The binder covered a stretch of β-sheet on its target, a VOC family protein from Methanomassiliicoccales. This surface offered a strand with backbone available for hydrogen bonding, a patch of aliphatic side chains, and charged loops at the margins.

Target sequence: MPLGDPHGGNFIYTNEGLPNGIAAISIPTKNVDRSIKFYVELLGLKLLSRGDDVAILSVGKDIIILRKSDVVGVDTGLYLSTESPFDLHRRLIDEGVIFVIDPKRVDIGLITRFKDDDGNIIGAIEINQ

Starting minibinder, 63 residues: NEEDVLDVDELVKEFGFGDDEYFEAAIVLALFLKKLIEEGLELNKEEKIEAYKEFLEEWRRRQ

Predicted complex (target, then binder):
């Protein structure tokens, strides 16, 4: 006997036309090949497909598209999950990456924020302490 | 592995996307690749291209 079916039947309404997920997040770059090296070699993302003006990367089950653009240096709002923002910081500092926020503890865990080679800002956060 | 990396420019041309549809074609390809990841499918390059062809045929049929 199903609970949660108070309106007679299996349907109350459908999400016709409403968004049902995030297909990808786009990060701008003036140079796709250089951006690929940053995200793949320094951050360990997986390269799935590349062209002259885009690259398709994955991290876990999520897709990031690097897109060629004249407008870069944006705060992407993207936070990547890492098991250790401190270890990531150490690795990236050695490679010359500019940090906006060095790793620090906040109520929900550890966070850090840094710039990619186009000056875009991305963050990293520890998922489980 | 570079051998499994798809060439977006070749796929856009091969599957009939116009130059003005380049980014949209990249998004369609990204949707396909995300589906492979979510289903846990480990395909080589040739298998991905064949599966992408079938994906596009179904996607276009819905248009």
């Amino acid at each position: 006997m199903p609970l949660g079916d108070p309106h007679g039947g299996n349907f109350i309404y459908t999400n016709e036309g409403l968004p049902n997920g995030i297909a990808a997040i786009s990060i701008p770059t003036k140079n796709v090949d250089r951006s690929i090296k940053f995200y793949v070699e320094l951050l360990g993302l997986k390269l799935l497909s590349r062209g002259d003006d885009v690259a398709i990367l994955s991290v876990g089950k999520d897709i990031i598209i690097l897109r060629k653009s004249d407008v870069v240096g944006v705060d992407t709002g993207l936070y990547l999950s890492t098991e250790s923002p401190f270890d990531l910081h150490r690795r990236l500092i050695d490679e010359g990456v500019i940090f906006v926020i060095d790793p620090k503890r906040v109520d929900i865990g550890l966070i850090t924020r840094f710039k990619d080679d186009d000056g875009n800002i991305i963050g990293a956060i520890e998922i489980n302490q | 592995n570079e051998e499994d990396v798809l060439d977006v420019d070749e796929l856009v041309k091969e599957f009939g996307f116009g130059d003005d549809e380049y980014f949209e074609a990249a998004i369609v390809l990204a949707l396909f690749l995300k589906k492979l990841i979510e289903e846990g499918l480990e395909l080589n390059k040739e298998e991905k291209i064949e599966a992408y062809k079938e994906f596009l045929e179904e996607w276009r049929r819905r248009q």

All structures were computer models, and effects on binding were predicted from them rather than measured. Each mutant was built on, and compared with, the best design up to that point, called the baseline.

D4N altered binder Asp4, a loop residue that only grazed target Leu48. Affinity was predicted to stay put. Asn4 made the same marginal contact, suggesting that the charge mattered little.

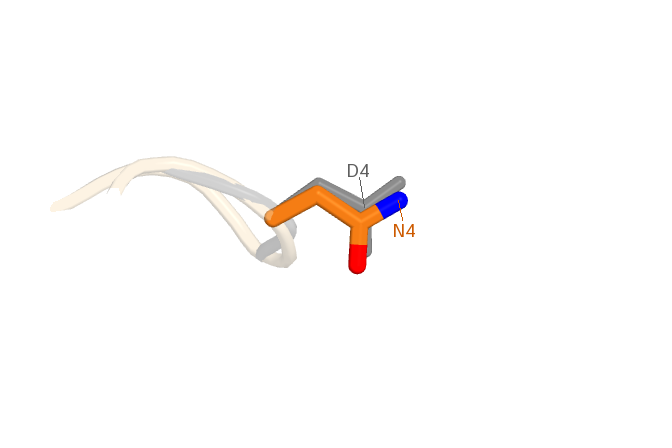
D4N, with the old side chain gray and the new one orange; target residues, blue in close-ups, were too distant to draw. Dashes in these pictures mark polar contacts in a single prediction; the discussion ignores those that don't recur across predictions.

A30K replaced a small side chain in the binder's second helix that rested on target Ile56. This variant was a weaker predicted binder than the baseline. Lys30 reached target Ile56, Ile63 and Ile65 and hydrogen-bonded to the Ala23 backbone, but burying a charge among isoleucines probably cost more than those contacts returned.

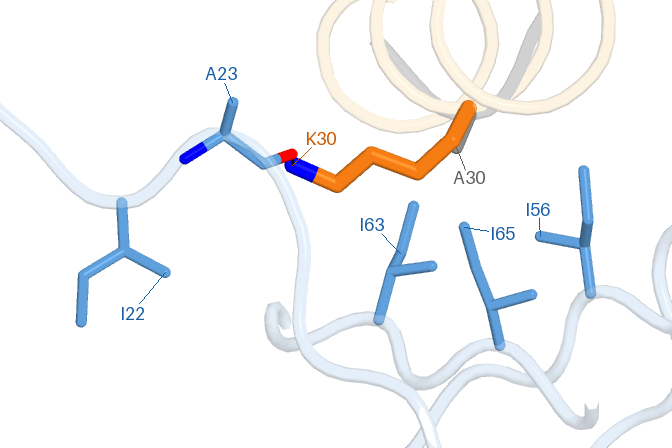
A30K with target Ala23, Ile56, Ile63 and Ile65.

D4P+L33R+K34R changed binder Asp4 along with Leu33, which lay against target Leu48 and Ile56, and Lys34, which formed a salt bridge with target Asp62. With these substitutions, the modelled grip was far worse. No reliable pose emerged, so there were no contacts to interpret, though arginine on a hydrophobic patch was a plausible cause.

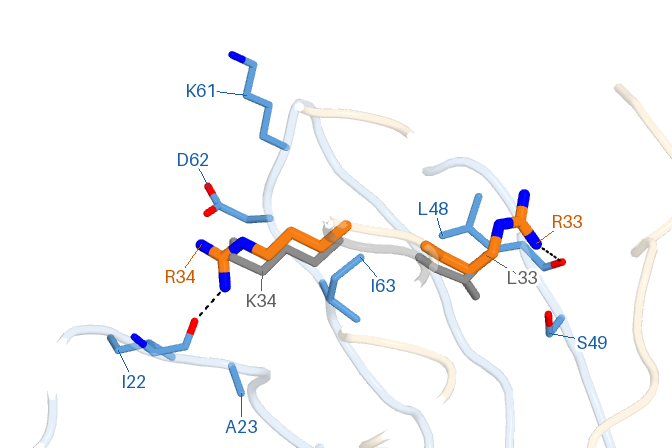
L33R and K34R with target Leu48, Lys61, Asp62 and Ile63.

D9E+Y22R+F23L involved binder Asp9, which touched target Gly51 and Asp52; Tyr22, which covered target Val54 and hydrogen-bonded to the Asp52 and Asp53 backbone; and Phe23, which leaned on target Arg67. On this prediction, the set would make binding weaker. Arg22 traded the tyrosine's contacts for a salt bridge to target Asp53, Leu23 hardly reached Arg67, and Glu9 behaved like aspartate. Losing the aromatic rings was the likely cost.

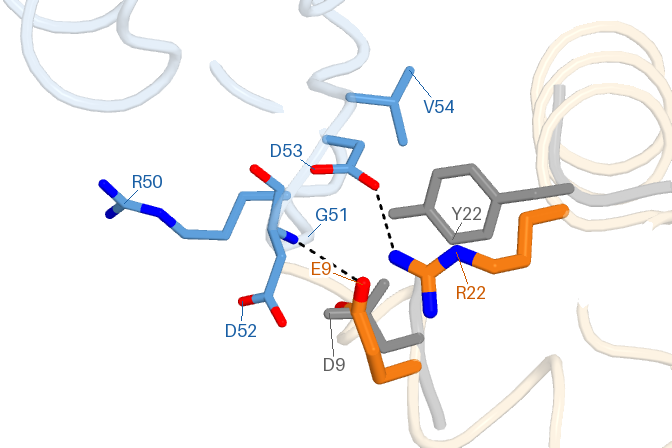
D9E and Y22R with target Gly51, Asp52, Asp53 and Val54.

L29K replaced the binder's Leu29, which sat on target Ile56. The target was expected to find this mutant a far looser partner. The binder could not be placed with confidence, perhaps because a charge now faced the nonpolar patch.

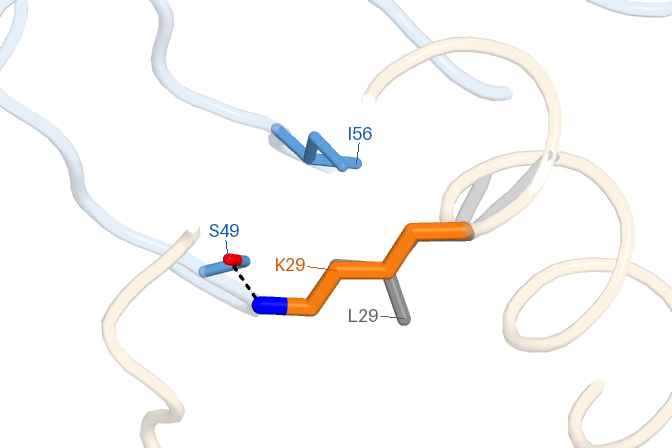
L29K with target Ser49 and Ile56.

D4E+V8L+L33F changed binder Asp4 and Leu33, both near target Leu48, and Val8, which contacted target Ser49, Arg50 and Val54. Computed affinity stayed about level. Leu8 kept the contact with Val54 and a backbone bond to Arg50, while Phe33 held target Leu48 and Ile56 and added Ser49. Larger hydrophobic residues seemed tolerated, at least together.

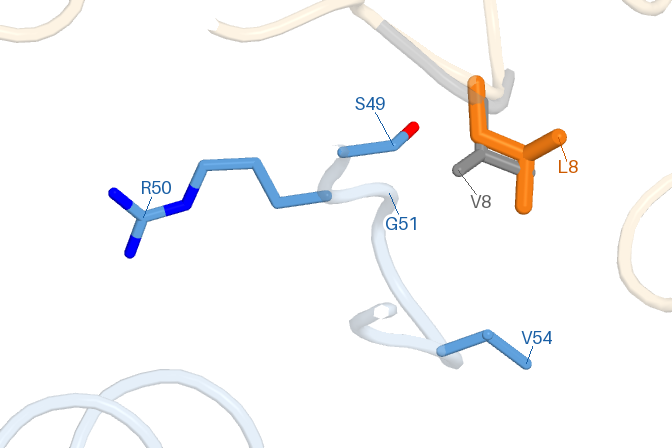
V8L with target Ser49, Arg50, Gly51 and Val54.

L6V shortened binder Leu6, whose backbone paired with target Leu48 and Arg50. As a variant of the baseline, it was predicted to bind more weakly. Val6 lost the bond to Leu48 and the packing against target Ser49, and binder Lys34 lost its salt bridge. A β-branched side chain may have fitted this strand pairing less well.

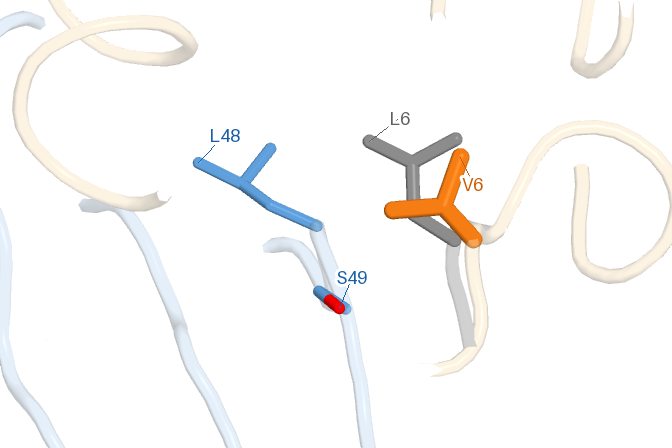
L6V with target Leu48 and Ser49.

V8F put an aromatic ring in the binder's first helix, where valine had touched target Ser49, Arg50 and Val54. With V8F, the binder was predicted to grip far better, and this mutant became the baseline. Phe8 retained the Arg50 backbone bond and the Val54 contact. Elsewhere, binder Phe23 gained target Ser26, while binder Ala30 and Leu33 drew away from target Ile56. The ring may have filled the space beside Val54 more completely, but the contacts alone did not explain so large a gain.

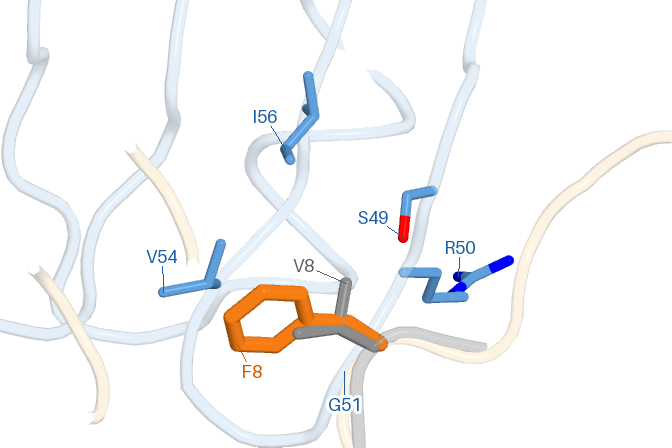
V8F with target Ser49, Arg50, Val54 and Ile56.

G18T+I27L+L41I changed two binder loop residues with no lasting target contact, plus Ile27, which brushed target Ala24 and Ile65. The prediction was for stronger binding, and all three were carried forward with V8F. Thr18 and Ile41 stayed off the target and Leu27 only skimmed Ile65, but binder Phe23 shifted onto target Val54 and binder Ala30 regained target Ile56. The second helix may have settled differently, although no single substitution could be credited.

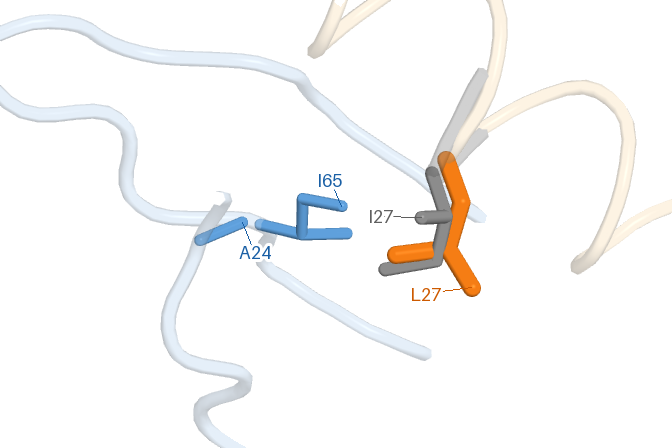
I27L with target Ala24 and Ile65.

E14K reversed a charge in the binder's first helix, at a position with no stable target contact. Engineered this way, the binder was an essentially unchanged partner in the model. Lys14 did not engage the target either.

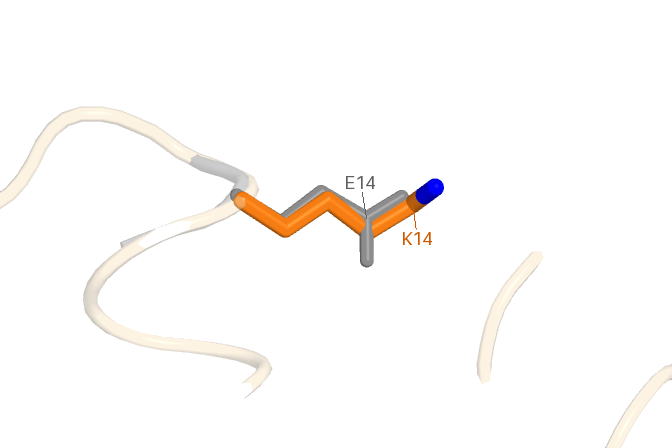
E14K, with no target residue near enough to draw.

E54D shortened binder Glu54, which lay off the interface in the third helix. Affinity was expected to hold steady. Asp54 also stayed out of contact, which probably explained the indifference.

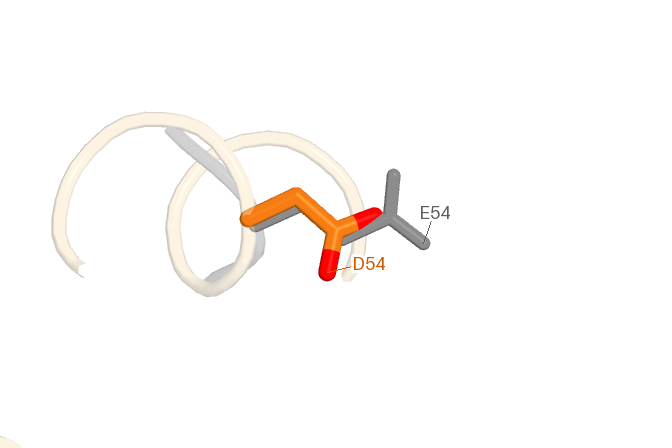
E54D, with no target residue within drawing range.

E39K swapped the charge of binder Glu39, a second-helix residue with no regular partner on the target. The variant was computed to be about as effective as the baseline. Lys39 found no partner, and binder Phe23 slipped off target Val54 at no evident cost.

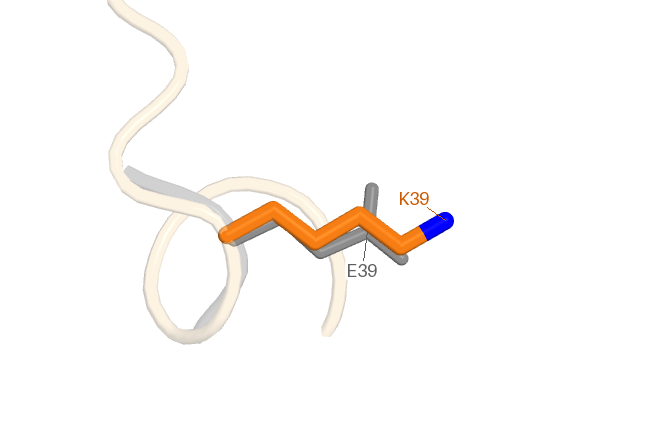
E39K, with no target residue close enough to show.

D7G+L33K+I37M replaced binder Asp7, which grazed target Ser49 and Arg50; Leu33, on target Leu48; and Ile37, on target Lys61. With this set, the predicted grip was far worse. Met37 added target Ser58 and Ile63, and Lys33 still touched Leu48, but binder Val5 lost its packing and Leu6 its backbone bond to Leu48. A more flexible loop, a charge at position 33, or both could have loosened the strand pairing.

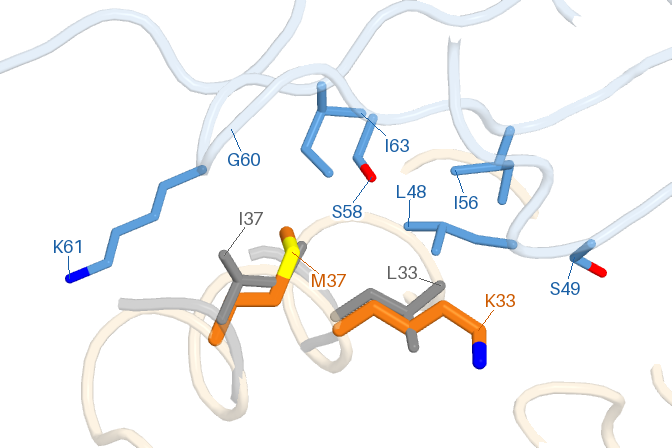
L33K and I37M with target Leu48, Ile56, Ser58, Lys61 and Ile63.

E24T changed binder Glu24, which made no persistent contact from the second helix. On this prediction, binding would be much the same. Thr24 likewise stayed clear, and binder Phe23 exchanged target Val54 for Ile65, apparently an even trade.

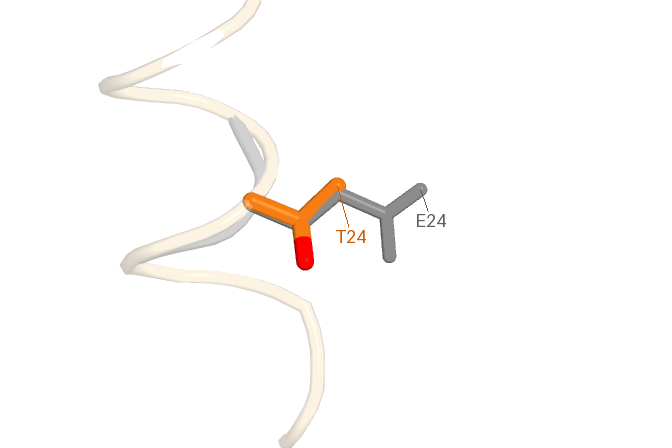
E24T, with no target residue near enough to appear.

D9E, now alone, lengthened binder Asp9 beside target Gly51 and Asp52. The target was predicted to find it an equivalent partner. Glu9 kept the packing and the hydrogen bond to the Asp52 backbone, and remained near that residue's negative charge, so any repulsion presumably persisted.

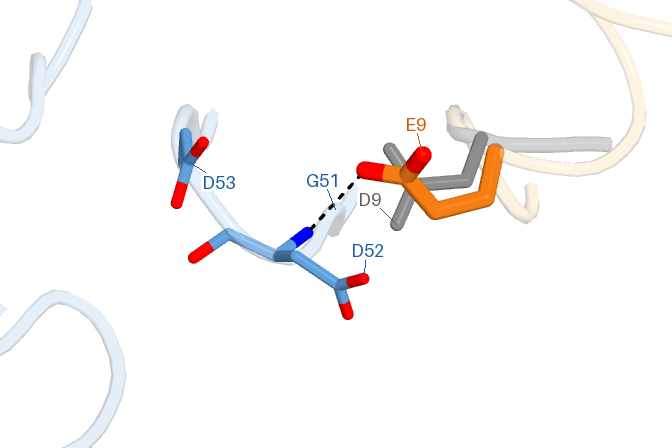
D9E with target Gly51, Asp52 and Asp53.

L33R, also alone, replaced the binder leucine resting on target Leu48. Predicted affinity fell steeply. Arg33 still touched Leu48 and hydrogen-bonded to its backbone, but binder Leu6 and Ala30 lost their packing on target Ser49 and Ile56, respectively. The new bond probably could not pay for fitting a bulky, charged group into a nonpolar site.

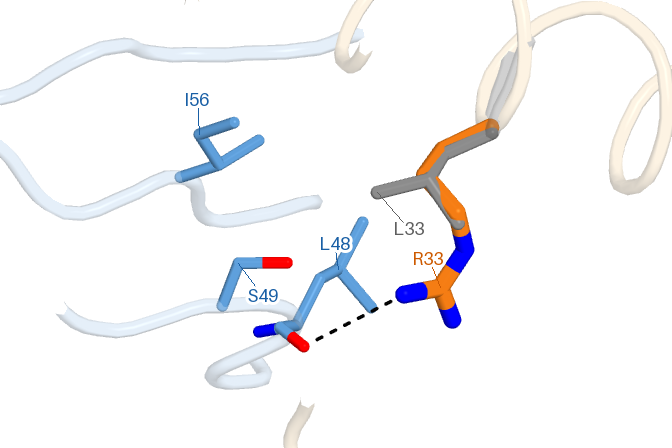
L33R with target Leu48, Ser49 and Ile56.

D7S+F8M+E38F changed binder Phe8, which lay on target Val54, together with Asp7 and Glu38, which lightly touched target Arg50 and Lys61, respectively. The variant was a far weaker binder in the model. Ser7 remained marginal and Phe38 settled against Lys61, while Met8 kept its backbone bond but lost Val54. Binder Tyr22 also lost its hydrogen bond to target Asp53. Removal of the ring at position 8 was a likely cause, though it was not tested separately.

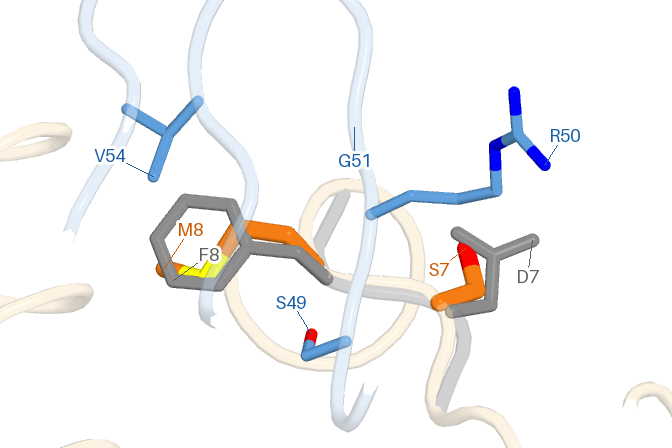
D7S and F8M with target Ser49, Arg50, Gly51 and Val54.

F8P+F23Y+E38H again changed binder Phe8 and Glu38, along with Phe23, which contacted target Val54 and Arg67. With these, the binder was expected to hold the target far less well. Pro8 touched target Ser49, Arg50 and Gly51 but lost Val54 and the backbone bond to Arg50. Tyr23 kept only Arg67, and His38 bonded to the backbone of target Lys61 as binder Lys34 ceased to. Proline has no amide hydrogen to donate, which may have accounted for much of the loss.

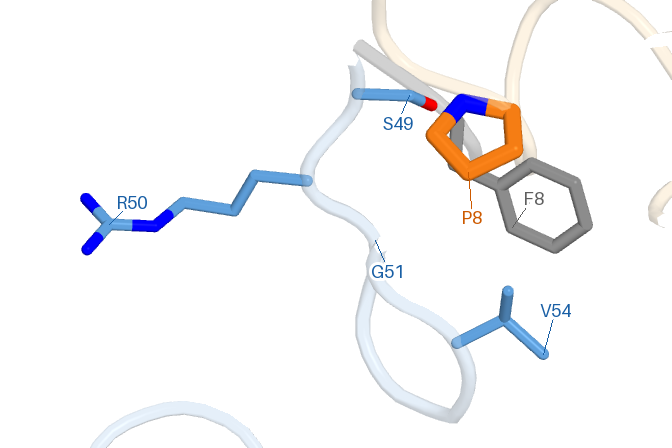
F8P with target Ser49, Arg50, Gly51 and Val54.

L6H+F23D+K34Y replaced binder Leu6, on target Ser49; Phe23, on target Val54 and Arg67; and Lys34, bonded to target Lys61 and Asp62. By this prediction, binding would be far weaker. His6 kept the backbone bonds without the Ser49 packing, and Asp23 swapped its packing for a salt bridge to Arg67. Tyr34 still touched target Ala23 and Ile63 but made neither of the lysine's polar bonds. The new ion pair apparently could not offset the combined losses.

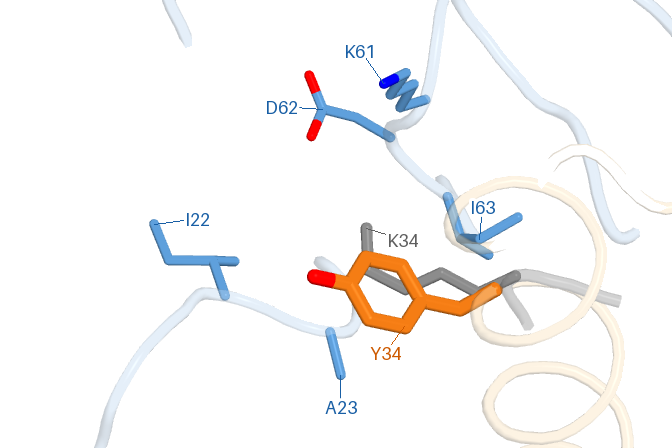
K34Y with target Ala23, Lys61, Asp62 and Ile63.

The best design overall was V8F+G18T+I27L+L41I, which had a confidently modelled interface and was predicted to bind far better than the starting minibinder.

Final sequence: NEEDVLDFDELVKEFGFTDDEYFEAALVLALFLKKLIEEGIELNKEEKIEAYKEFLEEWRRRQ

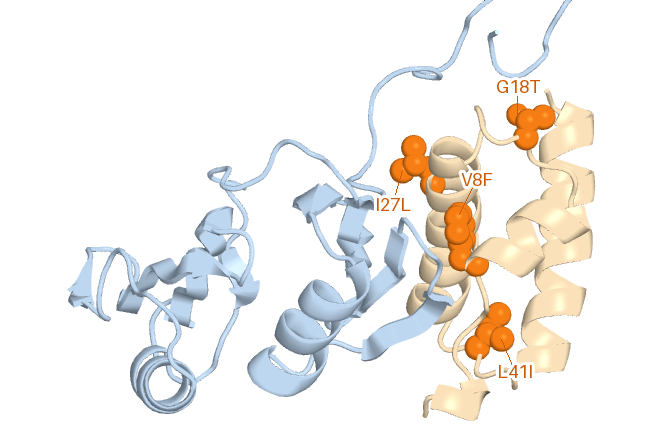
The final complex, with the target pale blue, the binder pale orange and the side chains that differ from the start as orange spheres.

The predictions favored a binder that paired its backbone at positions 6 and 8 with the target strand from Leu48 to Arg50. Leucine was preferred to valine at 6, and phenylalanine at 8, beside target Val54, gave the one gain traceable to a single substitution. Along the binder's second helix, they favored aromatic Tyr22 and Phe23 over target Asp53, Val54 and Arg67, small Ala26 and Ala30 against target Val54 and Ile56, and hydrophobic side chains at 29 and 33 against target Ile56 and Leu48. Binder Lys34 suited the edge at target Lys61 and Asp62, although the evidence for positions 22, 23 and 34 came only from combined substitutions, and Ala26 was never varied.

The changes to avoid were positive charges at binder positions 29, 30 and 33 and, probably, proline or methionine at 8. New hydrogen bonds and salt bridges did not rescue predicted binding where nonpolar packing was disturbed, and single substitutions of glutamates outside the interface made little difference.